The target was an archaeal protein containing a DtxR-type helix-turn-helix domain. The binding site lay in its C-terminal portion, where neighboring helices present a largely hydrophobic surface bordered by short loops and the end of the chain.

Target sequence: MRKAKDYLLTIYTLQRKYKVARVRDVANYLGLTKAAVTITVKGLVRRGLVKHERYSYIELTPQGESLAVPLYTSAQRLAAIFRELGMSSAIARSTAEYIVVSAPGNVLSQFLTALEAFKKGG

The starting design was a 65-residue minibinder that met this surface with two helices.

Starting binder sequence: SQKEIYLAFIRFKIAEREGILREIQEQRREAKGKDKEKEKRLKKMEKRAKLLLELLHNAENIIAN

The two are predicted to dock like this:
Amino acid sequence: MRKAKDYLLTIYTLQRKYKVARVRDVANYLGLTKAAVTITVKGLVRRGLVKHERYSYIELTPQGESLAVPLYTSAQRLAAIFRELGMSSAIARSTAEYIVVSAPGNVLSQFLTALEAFKKGG
Amino acid sequence: SQKEIYLAFIRFKIAEREGILREIQEQRREAKGKDKEKEKRLKKMEKRAKLLLELLHNAENIIAN
């Protein structure tokens, strides 16, 4: 489950930043080979989370997007807090992303509640 | 490992923020009964520092487990 979350988050992030997500870009972002990314993306296609044809970009399906958007939003908010604490932008981003994709669903929900409480208390 | 790197950053920030909380608590103690406006500000800062530590501890638990 964490692997799929990591990929969906990365694909959405690349689309937001560059308008498109290519296998090469995902591989570079995650520190993986293009072959490894292709294998995982095929699995995500079979699960109905992405669409990918050989000559085109990776696209999130509505189901894939519904999973990716909360991860992206949570990671952005957490990274902003880490930057306020003095972490570099790169470390803040990678640490926040790791936390968000690593949490089991019920733990993530509780974490987001704590994050919202911190934001409101500020 | 990548996990251990992230854990080290979070734990460092926890220790740093625990120190800041202790400083706020000491200043609040010193202001008690002497400066109501300062005491009110410090109580708000203490609440915020505790919420931040709760968030960092939750993050630590996610990374560690």

All structures and binding outcomes described here were computed, and none was measured.

In the starting model, the binder's first helix laid Y6, F9 and I10 across target residues F82, I91, S94, T95 and Y98, while K13 and R17 reached target L85. The second helix, from R48 to I63, ran past target F118, F111 and I99. Each mutant was built from and compared with the parent sequence, meaning the best design up to that point. All changes were made in the binder.

## Mutant 1: L52S

Benchmarked against the parent sequence, L52S ranked lower for predicted binding. L52, on the second helix, lay against target L85 and F118. Serine still reached both, and binder R48 gained a salt bridge to target E84. A small hydroxyl side chain covers much less nonpolar surface than leucine, however, and the new charge pair apparently could not make up the difference. The change was discarded.

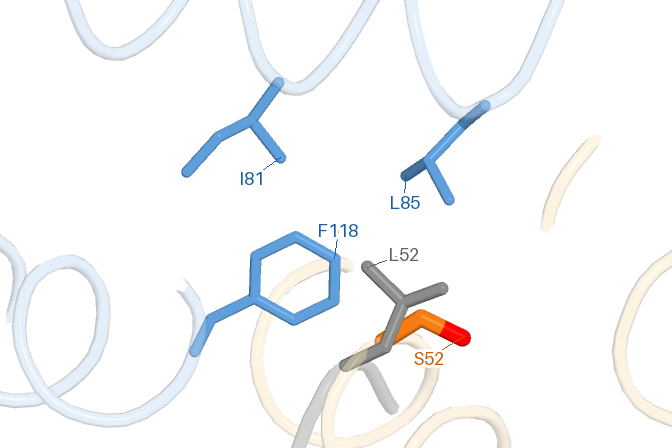
L52S beside target I81, L85 and F118, with the old side chain in gray, the new one in orange and the target's residues in blue. Dashes in these pictures mark polar contacts in a single prediction; the description keeps to bonds found in a majority of the models.

## Mutant 2: F9E and K44R

The predicted effect of F9E with K44R on binding was favorable. On the first helix, glutamate kept the contact that F9 had made with target I91, presumably through the nonpolar stem of its side chain. On the second helix, neither lysine nor arginine at position 44 engaged the target consistently. These contacts did not explain the gain, and neither change was tested alone. Both were carried into the new parent sequence.

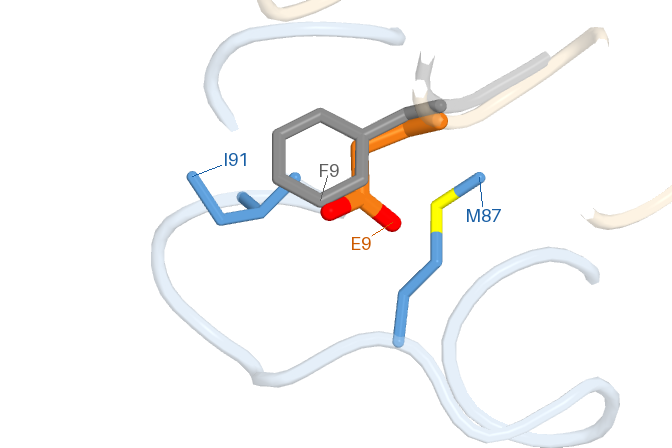
F9E beside target M87 and I91.

## Mutant 3: L55Q and L56Y

Predicted affinity for the target fell sharply following L55Q and L56Y. In the parent sequence, L55 sat among target I81, F111, A114 and L115, and its neighbor L56 rested against target L85. The mutant could not be placed reliably on the target, so its contacts were unknown. A polar amide in a hydrophobic hollow and a bulky ring in place of leucine were both plausible causes. Neither change was kept.

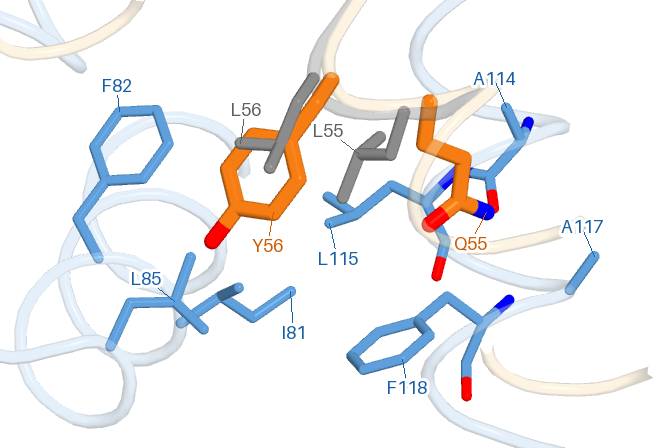
L55Q and L56Y near target I81, F82, L85, L115 and F118, with the mutant overlaid on the earlier design's pose.

## Mutant 4: L55Q and I63L

The mutant combining L55Q and I63L ranked far below the parent sequence for predicted binding. I63, near the end of the second helix, had contacted target Y98 and I99, but again no trustworthy binding arrangement emerged. The change shared with the previous mutant, L55Q, was the natural suspect, since burying an amide without hydrogen-bond partners is costly. It was never tested alone, though, and the reshaped side chain at position 63 may also have mattered. Both changes were dropped.

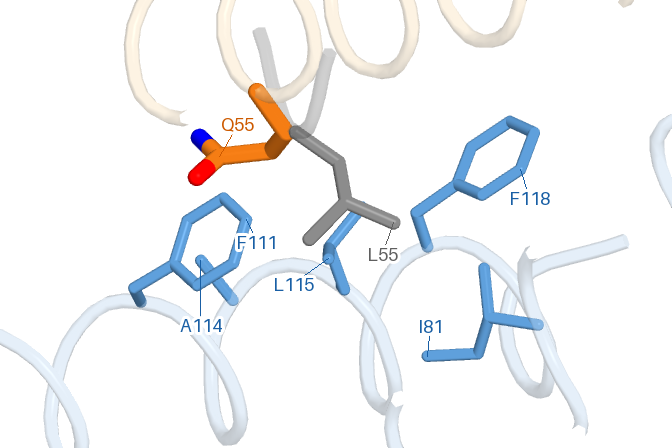
L55Q among target I81, F111, A114, L115 and F118.

## Mutant 5: K3M

K3M had essentially no effect on predicted binding. K3, at the start of the first helix, only grazed target Y98, whereas methionine settled against it. Methionine is a chemically suitable partner for an aromatic ring, but a contact at the rim of the interface may have buried too little to matter. The parent sequence kept K3.

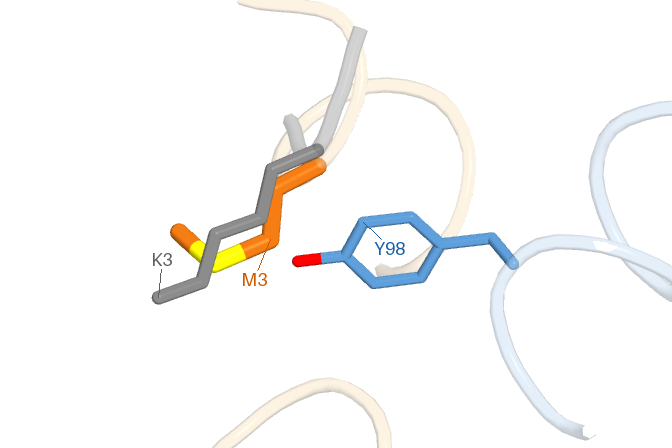
K3M beside target Y98.

## Mutant 6: R17N

Computed affinity was roughly maintained following R17N. The long arginine side chain had extended from the first helix to target L85, and the shorter asparagine made no lasting contact. That contact therefore seemed dispensable, perhaps because binder K13, L52 and L56 also covered L85. With no gain to carry forward, R17 stayed.

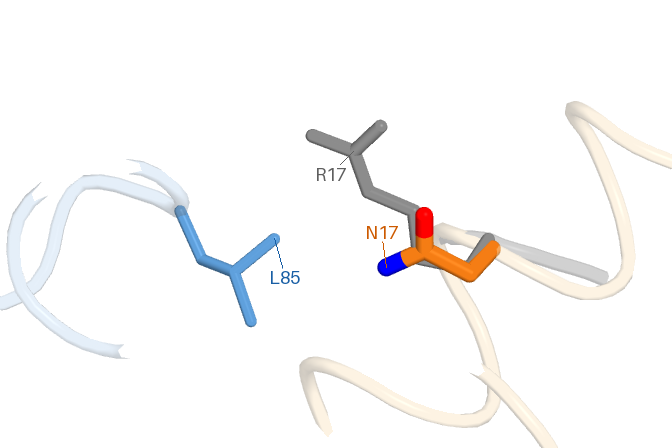
R17N near target L85.

## Mutant 7: R48K

Compared with the parent sequence, R48K ranked higher for predicted binding. In the parent model, R48 on the second helix lay against target F118 and G122 and hydrogen-bonded to the backbone of G121. Lysine kept both packing contacts and bonded to the backbone of F118 instead. Carbonyls at a helix's C-terminal end are good partners for a positive charge, and the slimmer lysine may have fitted this one more comfortably. R48K joined the parent sequence.

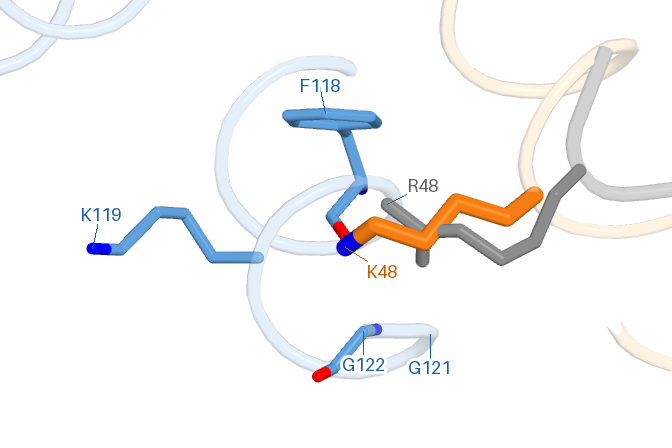
R48K beside target F118, K119, G121 and G122.

## Mutant 8: L51N

The modelled effect of L51N on binding was unfavorable. L51, one turn along from K48, had covered target A117 and F118. Asparagine merely brushed F118, and binder K48 lost its hydrogen bond to that residue's backbone. A short polar side chain was probably a poor cover for this nonpolar patch, and L51 was retained.

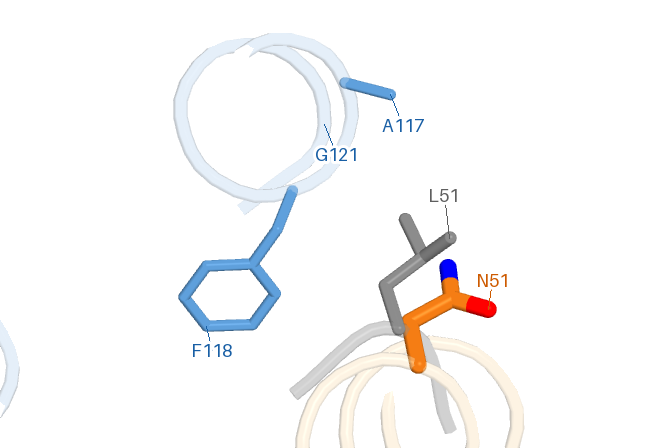
L51N near target A117, F118 and G121.

## Mutant 9: L56F

Following L56F, predicted affinity decreased greatly. Phenylalanine kept the leucine's contact with target L85 and also reached F82. Elsewhere, binder K13 no longer packed against target L85 and M87, and K48 lost its hydrogen bond to target F118. The larger, rigid ring seemed to disturb how both binder helices sat, so a local gain in contact came at a wider cost. The change was set aside.

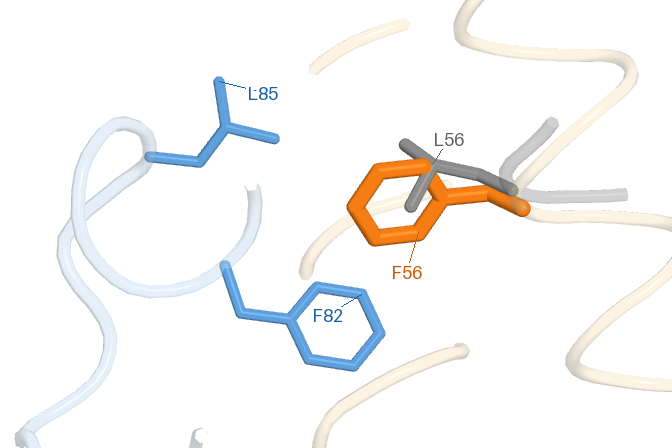
L56F beside target F82 and L85.

## Mutant 10: K3E and L56V

Set against the parent sequence, the mutant with K3E and L56V ranked far lower for predicted binding. Glutamate lay more fully against target Y98 than K3 had, while valine scarcely reached target L85. Along the second helix, K48 lost its hydrogen bond to target F118, L51 left A117 and I62 left S102. Valine is shorter than leucine and less favorable in a helix, which could account for the loosening, although the charge reversal at position 3 could not be excluded. Neither change was kept.

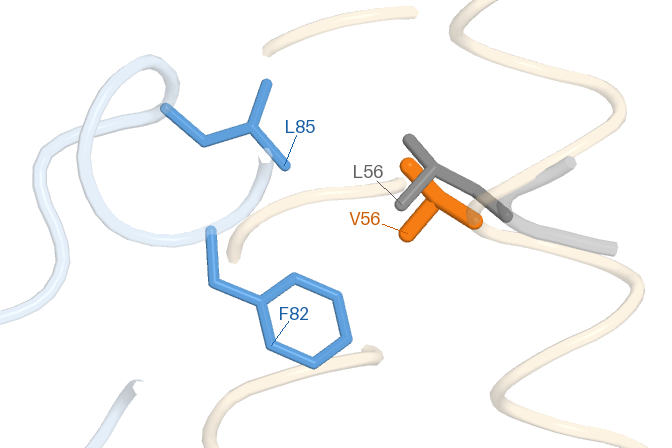
L56V near target F82 and L85.

## Mutant 11: R17T and L56I

Together, R17T and L56I had a strongly unfavorable effect on computed binding. Threonine retained only a trace of arginine's contact with target L85, while isoleucine still rested on it. Binder K48 again lost its hydrogen bond to target F118, and L51 lost target A117. Since R17N had been tolerated, suspicion fell mainly on L56I, though this pairing could not prove it. Isoleucine matches leucine in size but branches closer to the backbone, suggesting that shape mattered at position 56. Both changes were discarded.

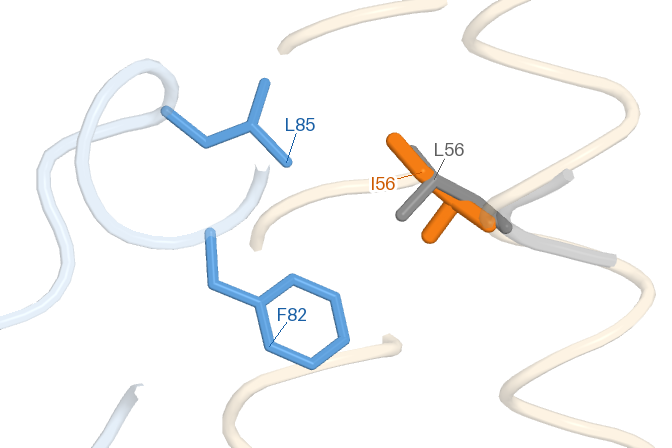
L56I beside target F82 and L85.

## Mutant 12: Y6Q

Predicted affinity decreased following Y6Q. The tyrosine on the first helix had spanned target S94, T95 and Y98. Glutamine hydrogen-bonded to the backbone of S94 and stayed against T95, but lost Y98. Binder E9 picked up target M87, while K48 lost its hydrogen bond to F118 and L55 lost A114. The new polar bond appeared to be a poor exchange for the broad coverage of an aromatic ring, and Y6 stayed.

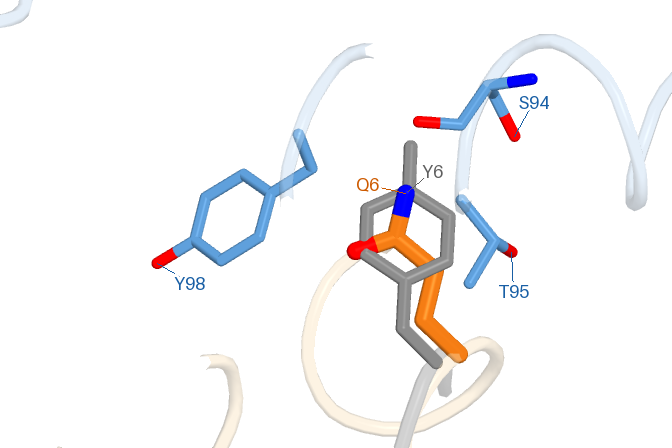
Y6Q beside target S94, T95 and Y98.

## Mutant 13: K48I and L51W

The mutant carrying K48I and L51W ranked below the parent sequence for predicted binding. Isoleucine still touched target F118, but its side chain could not form lysine's hydrogen bond and no longer reached G122. Tryptophan kept F118 and exchanged A117 for G121, while binder L55 lost target A114. Extra hydrophobic bulk seemed ill suited to this exposed end of the target, although the two changes could not be judged separately. Neither was carried forward.

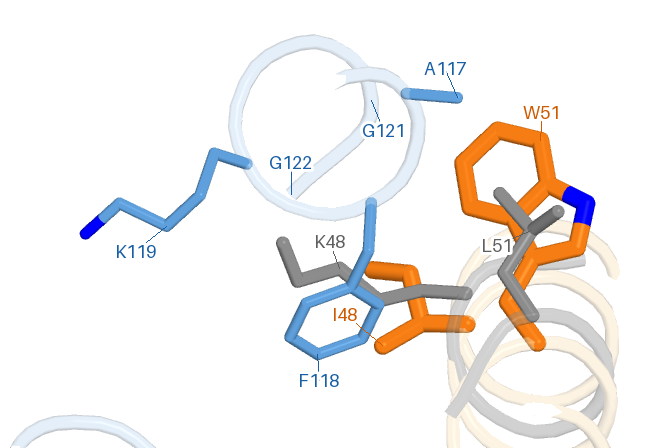
K48I and L51W near target A117, F118, K119, G121 and G122.

## Mutant 14: K13Y

The predicted effect of K13Y on binding was about neutral. K13, on the first helix, lay against target L85 and M87 and hydrogen-bonded to the backbone of L85. Tyrosine kept that packing, added G86, and formed hydrogen bonds with the backbone of G86 and M87 instead. Both side chains combine a nonpolar body with a tip that can donate a hydrogen bond, which may explain why they served similarly. The parent sequence kept K13.

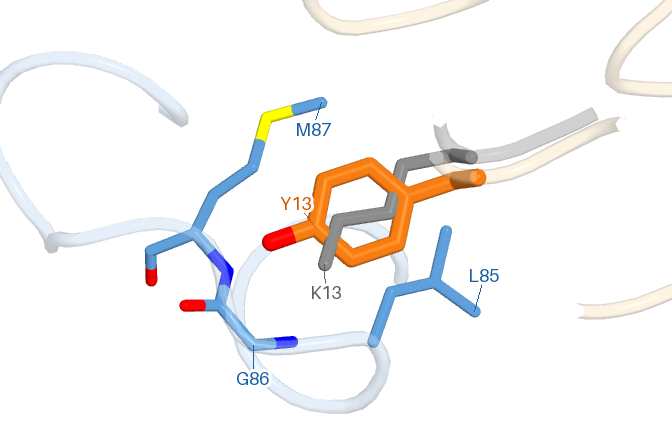
K13Y beside target L85, G86 and M87.

## Mutant 15: K13E

Computed affinity dropped steeply following K13E. No dependable placement on the target was found, leaving nothing to compare with lysine's contacts at L85 and M87. Unlike lysine and tyrosine, charged glutamate cannot donate a hydrogen bond, and it would probably be repelled by the carbonyls where the target helix turns into a loop. The change was discarded.

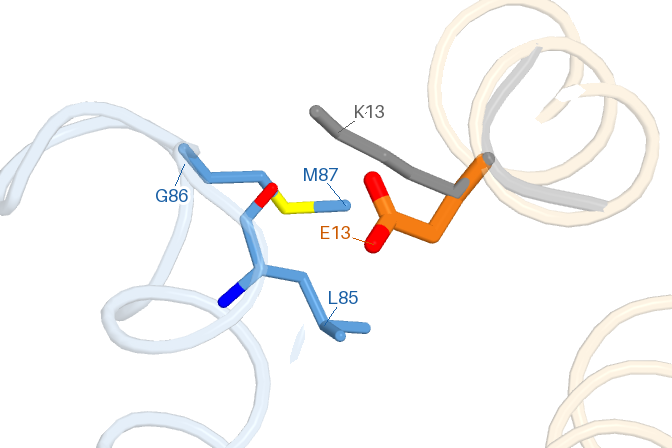
K13E near target L85, G86 and M87, with the mutant overlaid on the earlier design's pose.

## Mutant 16: N58W

Benchmarked against the parent sequence, N58W ranked far higher for predicted binding. N58, on the second helix, had touched only target F111. Tryptophan kept that contact and extended to I99, A103, V107 and L108, apparently filling a hydrophobic pocket that asparagine was too small and polar to use.

The rest of the interface adjusted. Binder E9 gained target M87, and R44 and K47 came against target F118. L51 left A117, and K48 lost both G122 and its hydrogen bond to F118. That bond had also vanished in several poorer mutants, but it was evidently not essential in this arrangement. N58W was kept.

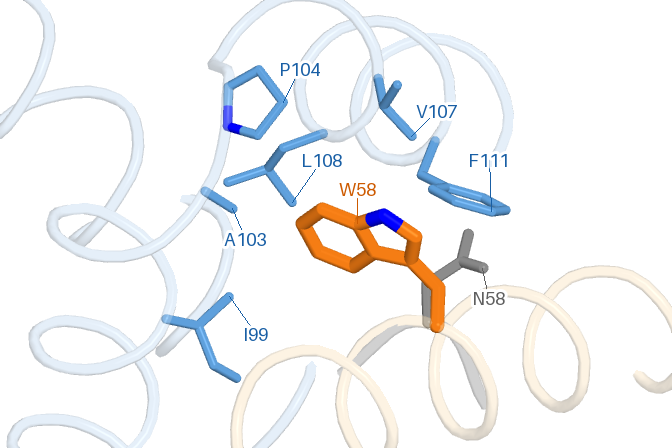
N58W among target I99, A103, P104, V107, L108 and F111, with the previous binder overlaid on the new pose.

## The resulting design

The best design carried F9E, K44R, R48K and N58W. Its interface was modelled with confidence, and its predicted binding was far better than that of the starting design.

Final binder sequence: SQKEIYLAEIRFKIAEREGILREIQEQRREAKGKDKEKEKRLKRMEKKAKLLLELLHWAENIIAN

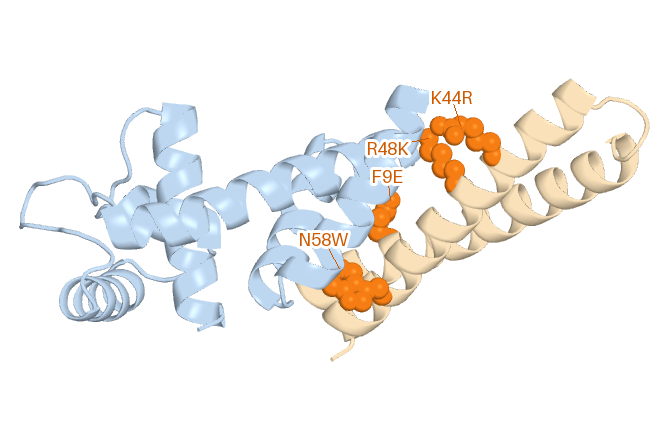
The whole final complex, with the target in pale blue, the binder in pale orange and the side chains that differ from the start as orange spheres.

## What the predictions favored

Above all, the predictions favored hydrophobic side chains of the right shape along the binder's second helix. Tryptophan at position 58, in the pocket lined by target I99, A103, V107, L108 and F111, gave the largest single gain. Leucines at 51, 52, 55 and 56 covered the surface running from target L85 through F111 and L115 to F118, and every mutant that put a polar residue among them fared worse. Position 56 appeared especially particular: phenylalanine alone was very costly, and mutants containing tyrosine, valine or isoleucine alongside another change also did badly. I62 and I63 completed the interface near target I99, but their individual roles were not isolated.

On the first helix, the models preferred tyrosine to glutamine at position 6, across target S94, T95 and Y98. Position 13 accepted lysine or tyrosine, both hydrogen-bond donors to the target backbone around L85 to M87. At the far end of the site, lysine was favored over arginine at position 48 beside target F118, while the single changes at peripheral positions 3 and 17 made little difference. The predictions argued against a negative charge at position 13, polar substitutions in the leucine patch, and added bulk where it would crowd a side chain that already fitted.